Student: The target is a universal stress protein from Micrococcales.

Its sequence: MTILVAYSHTDEGAAALAHAARLSAKDAQDLVVFDLDASSTADDGSIAPGHLPEGSVADGHSVSWRGPDHQSQDAAGDLLDVAEQIGAEAIVVGVRRRSRVGKLILGSMALKIIIDANVPVIAVKAEQHER

The starting nanobody: QVQLVETGGGSVQAGDSLTLSCAASERIPNPLIAGWYRQVPGKEREPVAALLVVGGYTNYADSVEGRFTISRDNAKNTMYLRMSSLKPEDTAVYYCAAMSEGGGSPPKDYWGQGTQVTVSS

In silico complex, binder last:
Amino acid sequence: MTILVAYSHTDEGAAALAHAARLSAKDAQDLVVFDLDASSTADDGSIAPGHLPEGSVADGHSVSWRGPDHQSQDAAGDLLDVAEQIGAEAIVVGVRRRSRVGKLILGSMALKIIIDANVPVIAVKAEQHER
Amino acid sequence: QVQLVETGGGSVQAGDSLTLSCAASERIPNPLIAGWYRQVPGKEREPVAALLVVGGYTNYADSVEGRFTISRDNAKNTMYLRMSSLKPEDTAVYYCAAMSEGGGSPPKDYWGQGTQVTVSS
């Protein structure tokens, strides 16, 4: 029914959001975007999920935007609580490589989600960009 | 360097319709979020409408729900905001914006320079 994506304002977070959006649209599922960085991106004028209006689409398939509880110090824990509350079918997280063929790097929040989630976790690799 | 340019602003009367366009000077790579924001002098810029490009999800501020429609023409690399049943309180400078999942951290954000919409009673 519902896909939950762990979004952050990083290449891997954006890749996770893009992938989750494709899955939800393809399978006509609801999408819940949890912005792990909601408090850190609110003031800089950037376009981030926490700056978007809440809403739903006319087809009954919706996008919802969530963030950590007010003054939370455990954003990943809050995400996992939301996953249980909404009955998420899967959680999508972003990961990145150190190099084009190097080992994956997991942030502490992504690791906590993978370890503690009670549903499948889909790890999306950020596209490697040349500099 | 990608530049967003808004067109279609102007002065209209309450109840009129107006369509804003936002064209990118070059194709934005891997666009993820596109949207319209507005700002009244002395107030903070506020979101009006957003499009999650992948999947086609749209969201609207409560104040414009049912009156405004965001859309995108992929072939023309152009985004639109169709505004109907305009009210004086819709008077503002309107900005288009886009975010790509670009090759950096954080993702790249692009903003236009704004177009004035004035609605007279």

Every structure and outcome here is computed, and nothing is measured.

The first round swaps V54P in the binder's CDR2, where valine rests against target A21 and R22. What happens?

Tutor: The swap is computed to be favorable and becomes the running best. Proline sits on target A18 and R22, while binder Y57 gains target A21 and binder P106 leaves target H9. The compact ring may suit this helix face and steady the loop.

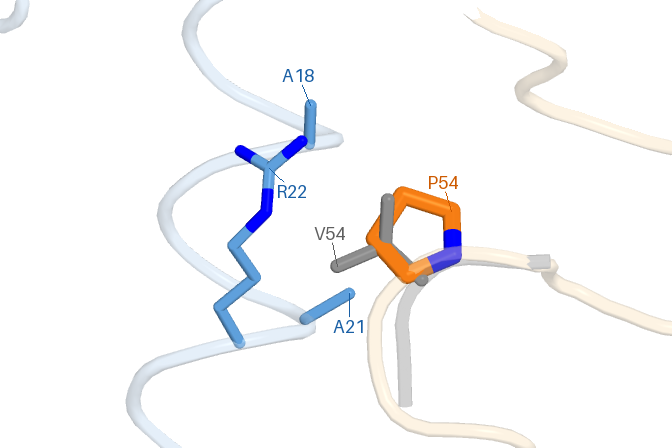
V54P beside target A18, A21 and R22, with the old side chain gray, the new one orange and target residues blue. Here and below, any dashes link polar atoms that lie close in one sampled model; the text goes by what most predictions agree on, which may be fewer bonds.

Student: What about T58S with D109S? Binder T58 has no steady partner, while D109 in CDR3 lies against target I47 and hydrogen-bonds to its backbone.

Tutor: The modelled interface improves, so both carry forward. S58 grazes target A58, and S109 skims target G45, S46 and I47. Binder G102 and S105 replace G104 in hydrogen-bonding to target D11, and S105 meets target T10. CDR3 may settle better, though neither swap can be credited alone.

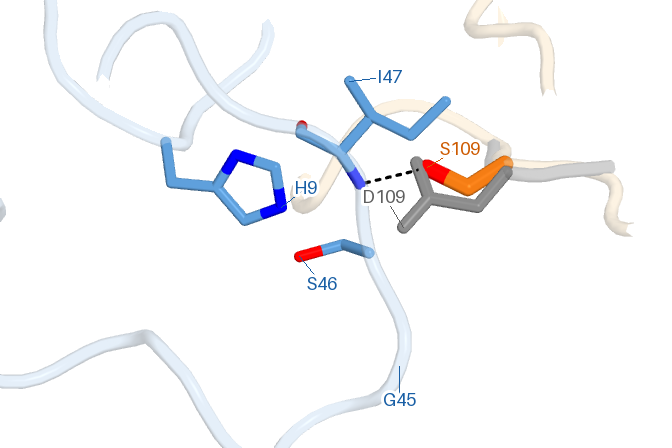
D109S beside target H9, G45, S46 and I47.

Student: Next come P54V and Y57L in CDR2. Proline touches target A18 and R22; tyrosine contacts target A21, L31, H61 and V63 and hydrogen-bonds to S24.

Tutor: The pair scores below the running best and is dropped. Valine returns to target A21 and R22, and leucine keeps only H61 and V63. Losing the broad aromatic ring plausibly costs something, but so may undoing the proline.

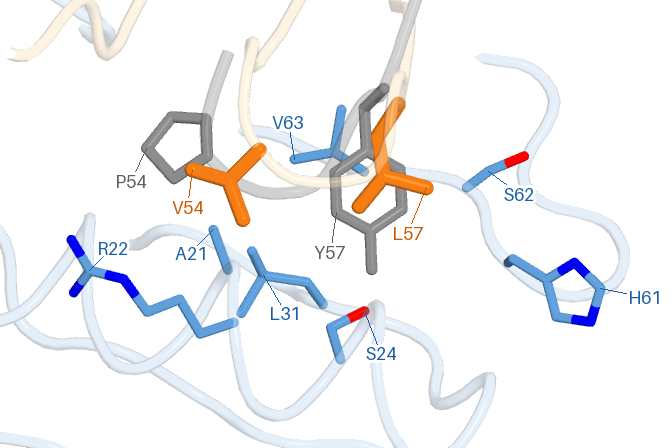
Y57L and P54V with target A21, R22, S24, L31, H61, S62 and V63.

Student: How does G103K fare? This CDR3 glycine only brushes target D11.

Tutor: It is predicted to be deleterious, so glycine stays. Lysine just reaches target E127, while binder G102 and S105 lose their hydrogen bonds to target D11, and S105 leaves target T10. The loop's shape may depend on glycine's flexibility.

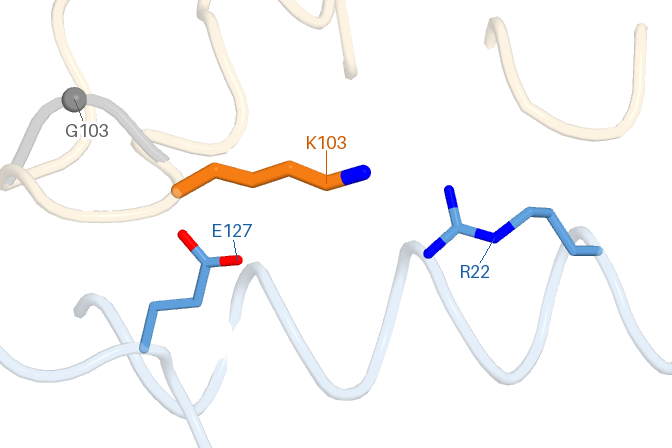
G103K near target R22 and E127, with the old binder laid onto the new pose.

Student: And P54W, replacing the proline that lies on target A18 and R22?

Tutor: The modelled interface deteriorates sharply, and proline remains. No reliable pose emerges, so there are no new contacts to read. Tryptophan is probably too large to fit against this helix.

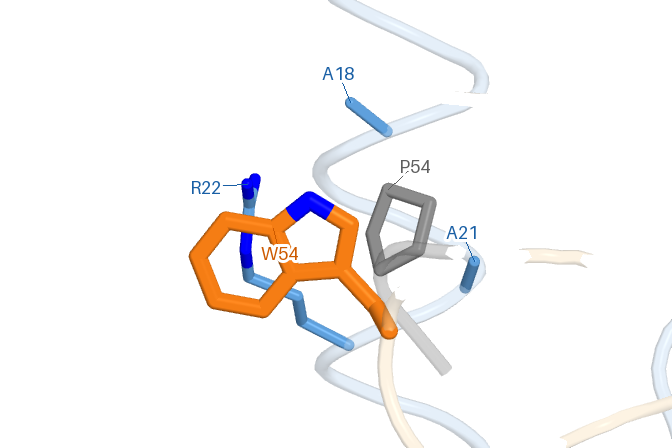
P54W laid onto the earlier design's pose, by target A18, A21 and R22.

Student: This round combines P54V, Y57R and S58K. Proline contacts target A18 and R22, tyrosine spans target A21, S24, L31, H61 and V63, and serine grazes target A58.

Tutor: Together they are expected to hurt badly, and none is kept. The binder cannot be placed with confidence. Added positive charge beside a largely nonpolar patch may contribute, as may losing proline, but the causes cannot be separated.

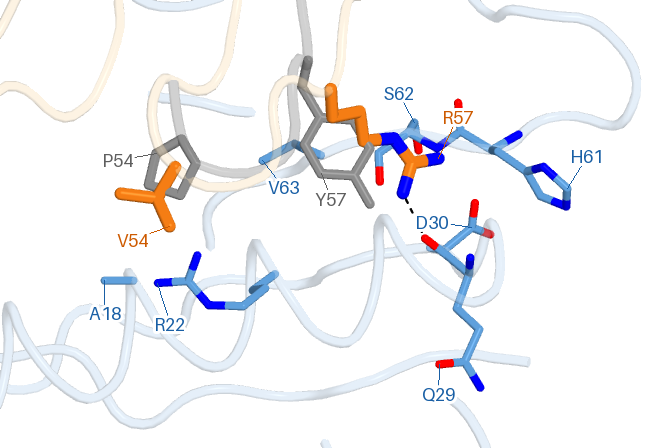
Y57R and P54V with target A18, R22, Q29, D30, H61, S62 and V63.

Student: What of I33F with S105G? I33 in CDR1 touches target I47 and P49; binder S105 meets target T10 and hydrogen-bonds to the D11 backbone.

Tutor: The pair is predicted to be about neutral, so the running best stands. Phenylalanine reaches target L17, P49, L52 and W65, whereas glycine only skims T10 and D11. Binder G104 takes over from G102 in bonding to target D11. A nonpolar gain might offset the lost serine contacts, or both swaps might matter little.

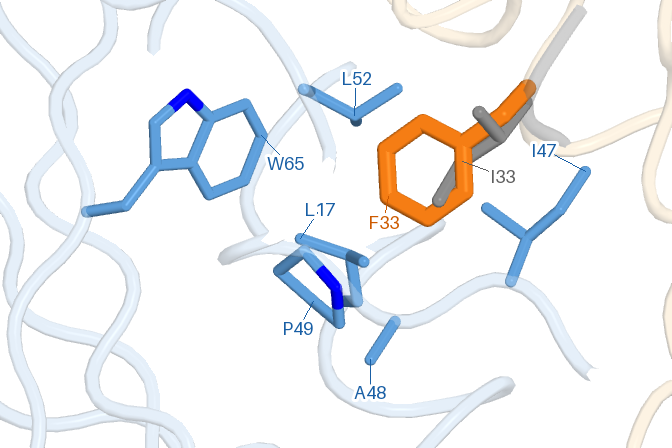
I33F among target L17, I47, A48, P49, L52 and W65.

Student: Now take Y57F, A98V and S100T. Tyrosine hydrogen-bonds to target S24 and lies on A21, L31, H61 and V63. In CDR3, A98 brushes target I47 and S100 has no steady partner.

Tutor: This set scores above the running best and replaces it. Phenylalanine nestles against target A21, S24, H61, S62 and V63, so the hydroxyl's hydrogen bond appears dispensable. V98 still only brushes target I47, and T100 finds no partner. The ring may fit better, or the branched side chains may stiffen CDR3; no swap is isolated.

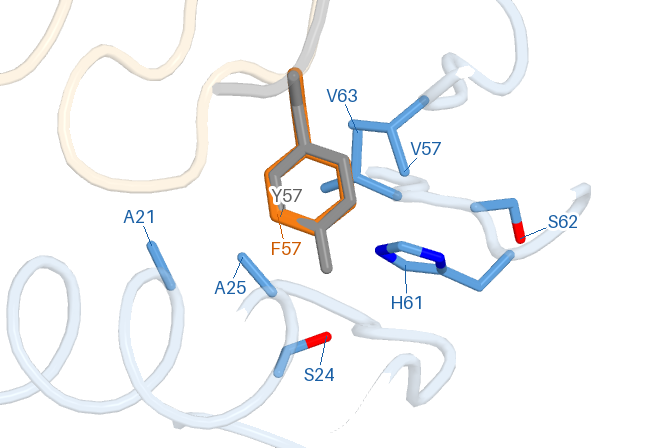
Y57F among target A21, S24, A25, V57, H61, S62 and V63.

Student: What do S58G and M99A do? Serine lightly touches target S56, and the CDR3 methionine leans on target I47.

Tutor: They are computed to be strongly unfavorable and are discarded. G58 makes a backbone hydrogen bond to target S56, and A99 still meets target I47, but binder N59 and G102 lose their bonds to target V63 and D11, respectively. Alanine may bury too little surface, or glycine may loosen CDR2.

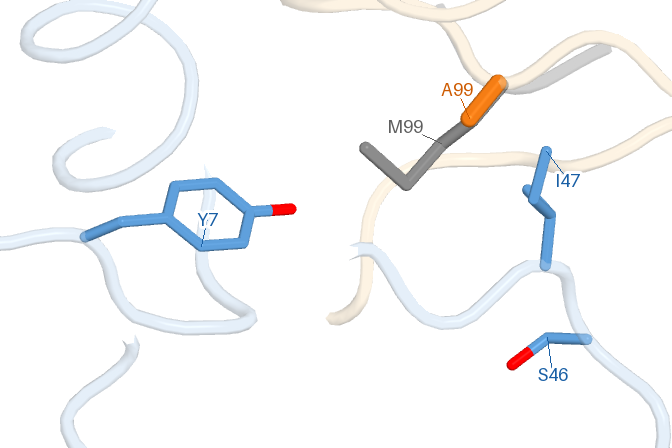
M99A beside target Y7, S46 and I47.

Student: Consider L32Y with S58N. L32 in CDR1 sits against target A14, L17 and A18, while binder S58 grazes target S56.

Tutor: The variant scores far below the running best and is set aside, with no trustworthy pose. Tyrosine might crowd the helix, though this round alone cannot tell the swaps apart.

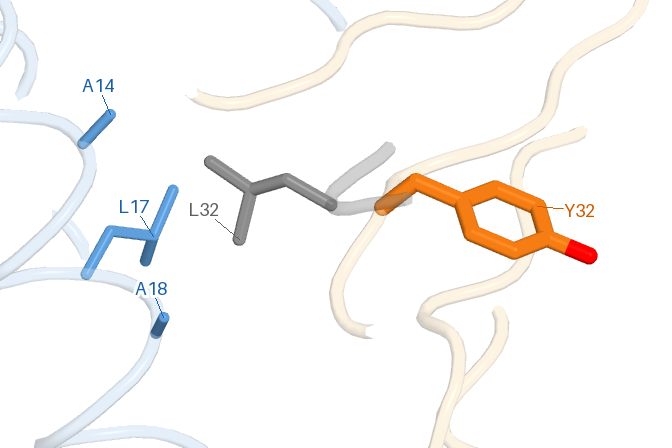
L32Y laid onto the earlier design's pose, by target A14, L17 and A18.

Student: And L32Y alone, at that same patch of target A14, L17 and A18?

Tutor: It is predicted to be highly deleterious, so leucine stays. Again the binder has no dependable placement, which shows that L32Y does this without S58N. The small target alanines probably let leucine approach closely, leaving no room for a longer ring with a polar tip.

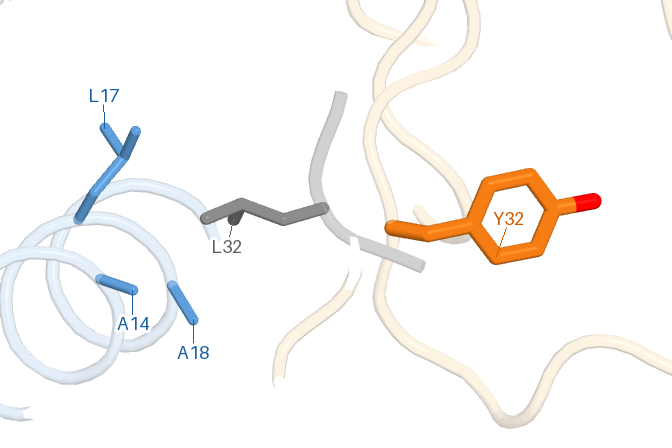
L32Y alone on the earlier design's pose, with target A14, L17 and A18.

Student: How about I33V, P54Y and P107N? Isoleucine touches target I47, P54 touches target A18 and R22, and P107 in CDR3 covers target H9, T10 and A14.

Tutor: The modelled interface deteriorates greatly, and all are dropped. With no credible pose, the cause is uncertain. Tyrosine at binder position 54 echoes the bulky tryptophan, while asparagine gives up proline's rigidity and nonpolar surface.

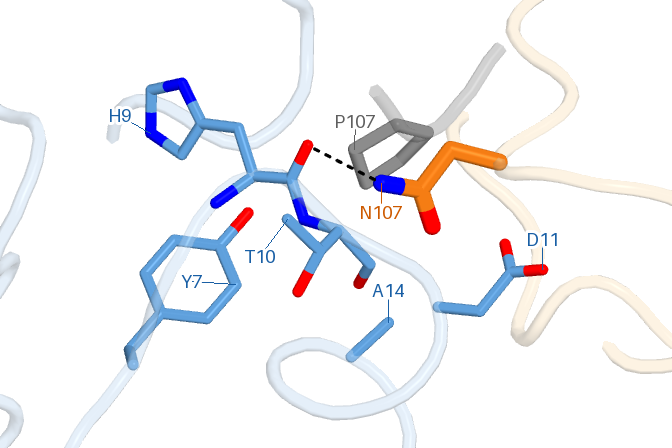
P107N beside target Y7, H9, T10, D11 and A14.

Student: Next are A50I and G103S. A50 in CDR2 just reaches target L52, and binder G103 brushes target D11.

Tutor: These are expected to hurt considerably, and neither is kept. The pose shifts, and neither new residue holds a steady contact. Binder I33 gains target L17, but binder E101 leaves target A14, and binder G102 loses its bonds to target D11 and H129. Isoleucine's bulk could displace the binder, or serine could distort CDR3.

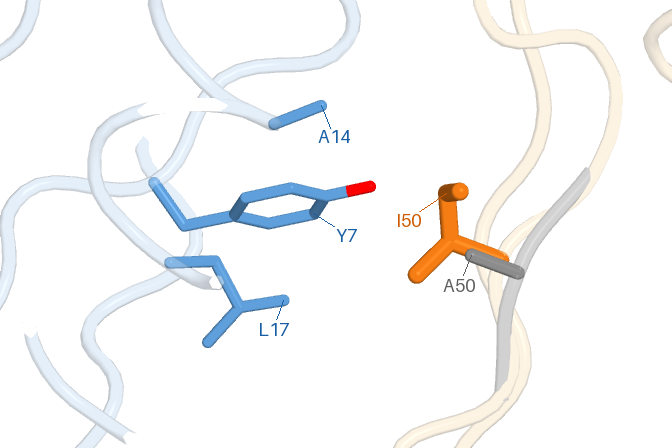
A50I with target Y7, A14 and L17, the old binder laid onto the new pose.

Student: What does G103K do on the present running best, where glycine still skims target D11?

Tutor: It is computed to be unfavorable here too and is dropped. Lysine forms a salt bridge with target E127 and backbone hydrogen bonds to D11 and H129. However, binder G102 cedes its target D11 bond to binder G104, binder E101 leaves target A14, and binder F57 leaves target S62. The new polar contacts apparently fail to repay the rearrangement.

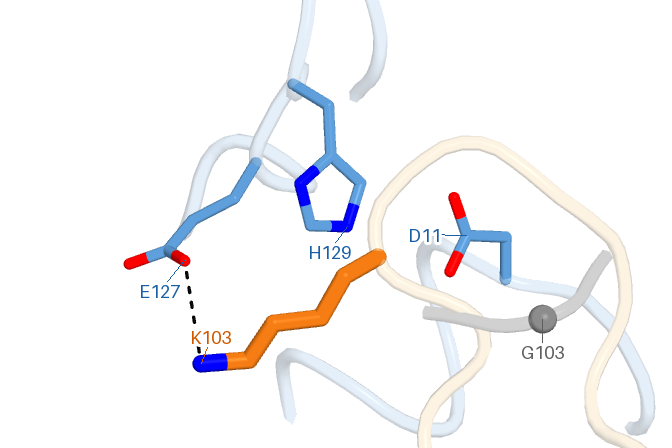
G103K with target D11, E127 and H129, the old binder laid onto the new pose.

Student: Suppose the swaps are L32G and G102S. Leucine lies on target A14, L17 and A18, and glycine's backbone bonds to target D11 and H129.

Tutor: That design scores far below the running best, which is unchanged. No convincing pose appears. Removing leucine's side chain probably leaves the helix patch uncovered, and serine may strain the CDR3 turn; either could be responsible.

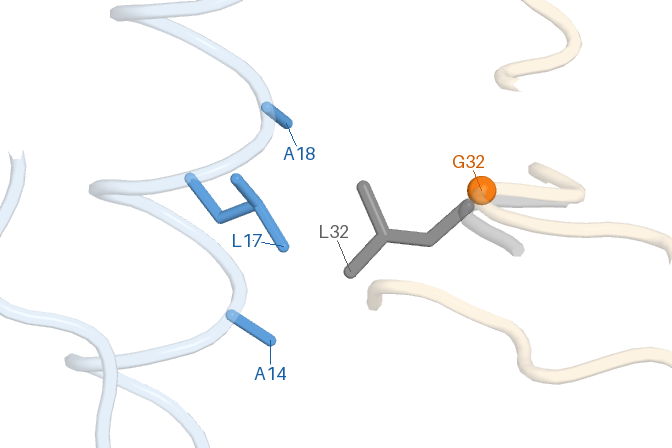
L32G laid onto the earlier design's pose, by target A14, L17 and A18.

Student: And L32G with P54L and E101T? Leucine covers target A14, L17 and A18, proline meets target A18 and R22, and glutamate touches target A14 and forms a salt bridge with R22.

Tutor: The combination is predicted to be severely deleterious and is not retained. Its placement is too uncertain to give contacts. All three swaps alter residues facing the same helix, so lost packing and lost charge pairing may compound.

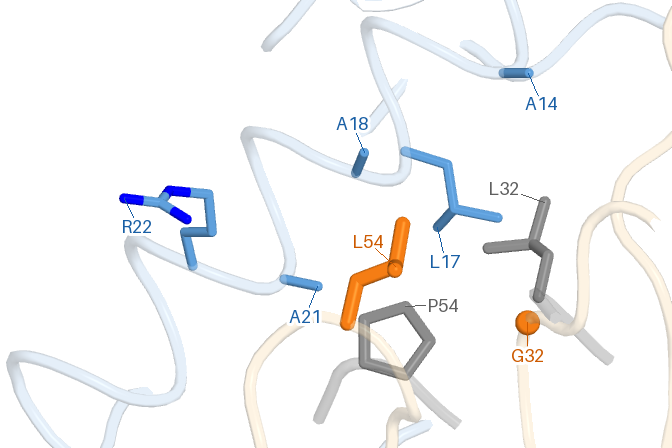
P54L and L32G with target A14, L17, A18, A21 and R22.

Student: What happens with L52F, P54A and S109R? Binder L52 rests on target L17, A21 and V63, proline on target A18 and R22, and serine grazes target I47.

Tutor: They are computed to be very unfavorable, and the running best stays. No reliable complex is predicted. Phenylalanine may overfill the space between helix and strand, but the lost proline or added arginine could also matter.

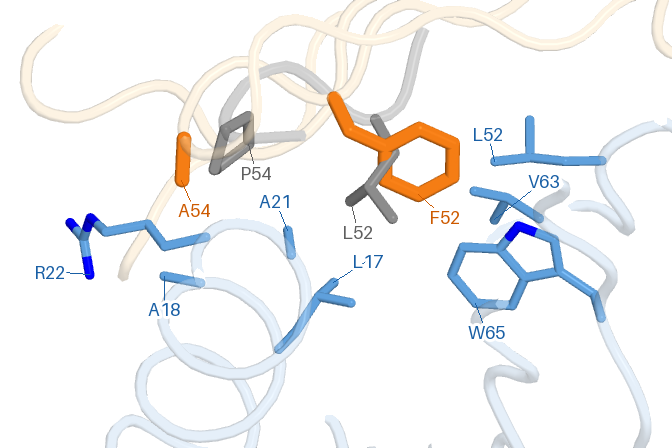
Binder L52F and P54A with target L17, A18, A21, R22, L52, V63 and W65.

Student: Which design is best overall?

Tutor: The one carrying V54P, Y57F, T58S, A98V, S100T and D109S. It scores far above the start, and its interface is predicted with moderate confidence.

Its sequence: QVQLVETGGGSVQAGDSLTLSCAASERIPNPLIAGWYRQVPGKEREPVAALLVPGGFSNYADSVEGRFTISRDNAKNTMYLRMSSLKPEDTAVYYCAVMTEGGGSPPKSYWGQGTQVTVSS

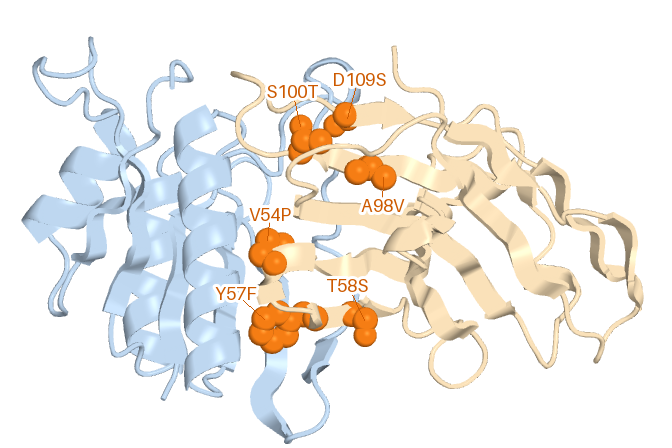
The whole final complex, target pale blue and binder pale orange, with side chains that differ from the start as orange spheres.

Student: So what does this target want from a binder?

Tutor: The predictions favor closely fitted nonpolar side chains along the target helix bearing A14, L17, A18 and A21: leucines at binder positions 32 and 52, and proline at 54, the only gain traced to a single swap. An aromatic ring at binder 57 links that helix to the target strand around V63, while binder I33, A97 and M99 cover target I47.

Polar contacts surround this core. Binder E101 pairs with target R22, binder N59 bonds to the target backbone at P53 and V63, and binder G102 and S105 hold target D11, with binder P107 resting nearby. Their individual worth is inferred, since none is swapped alone.

The predictions disfavor tyrosine at binder 32, tryptophan at 54 and lysine in place of glycine at 103, even when it gains a salt bridge. Less directly, combined swaps caution against shrinking binder 32 or 99, enlarging 50 or 52, and adding positive charge at 57 and 58.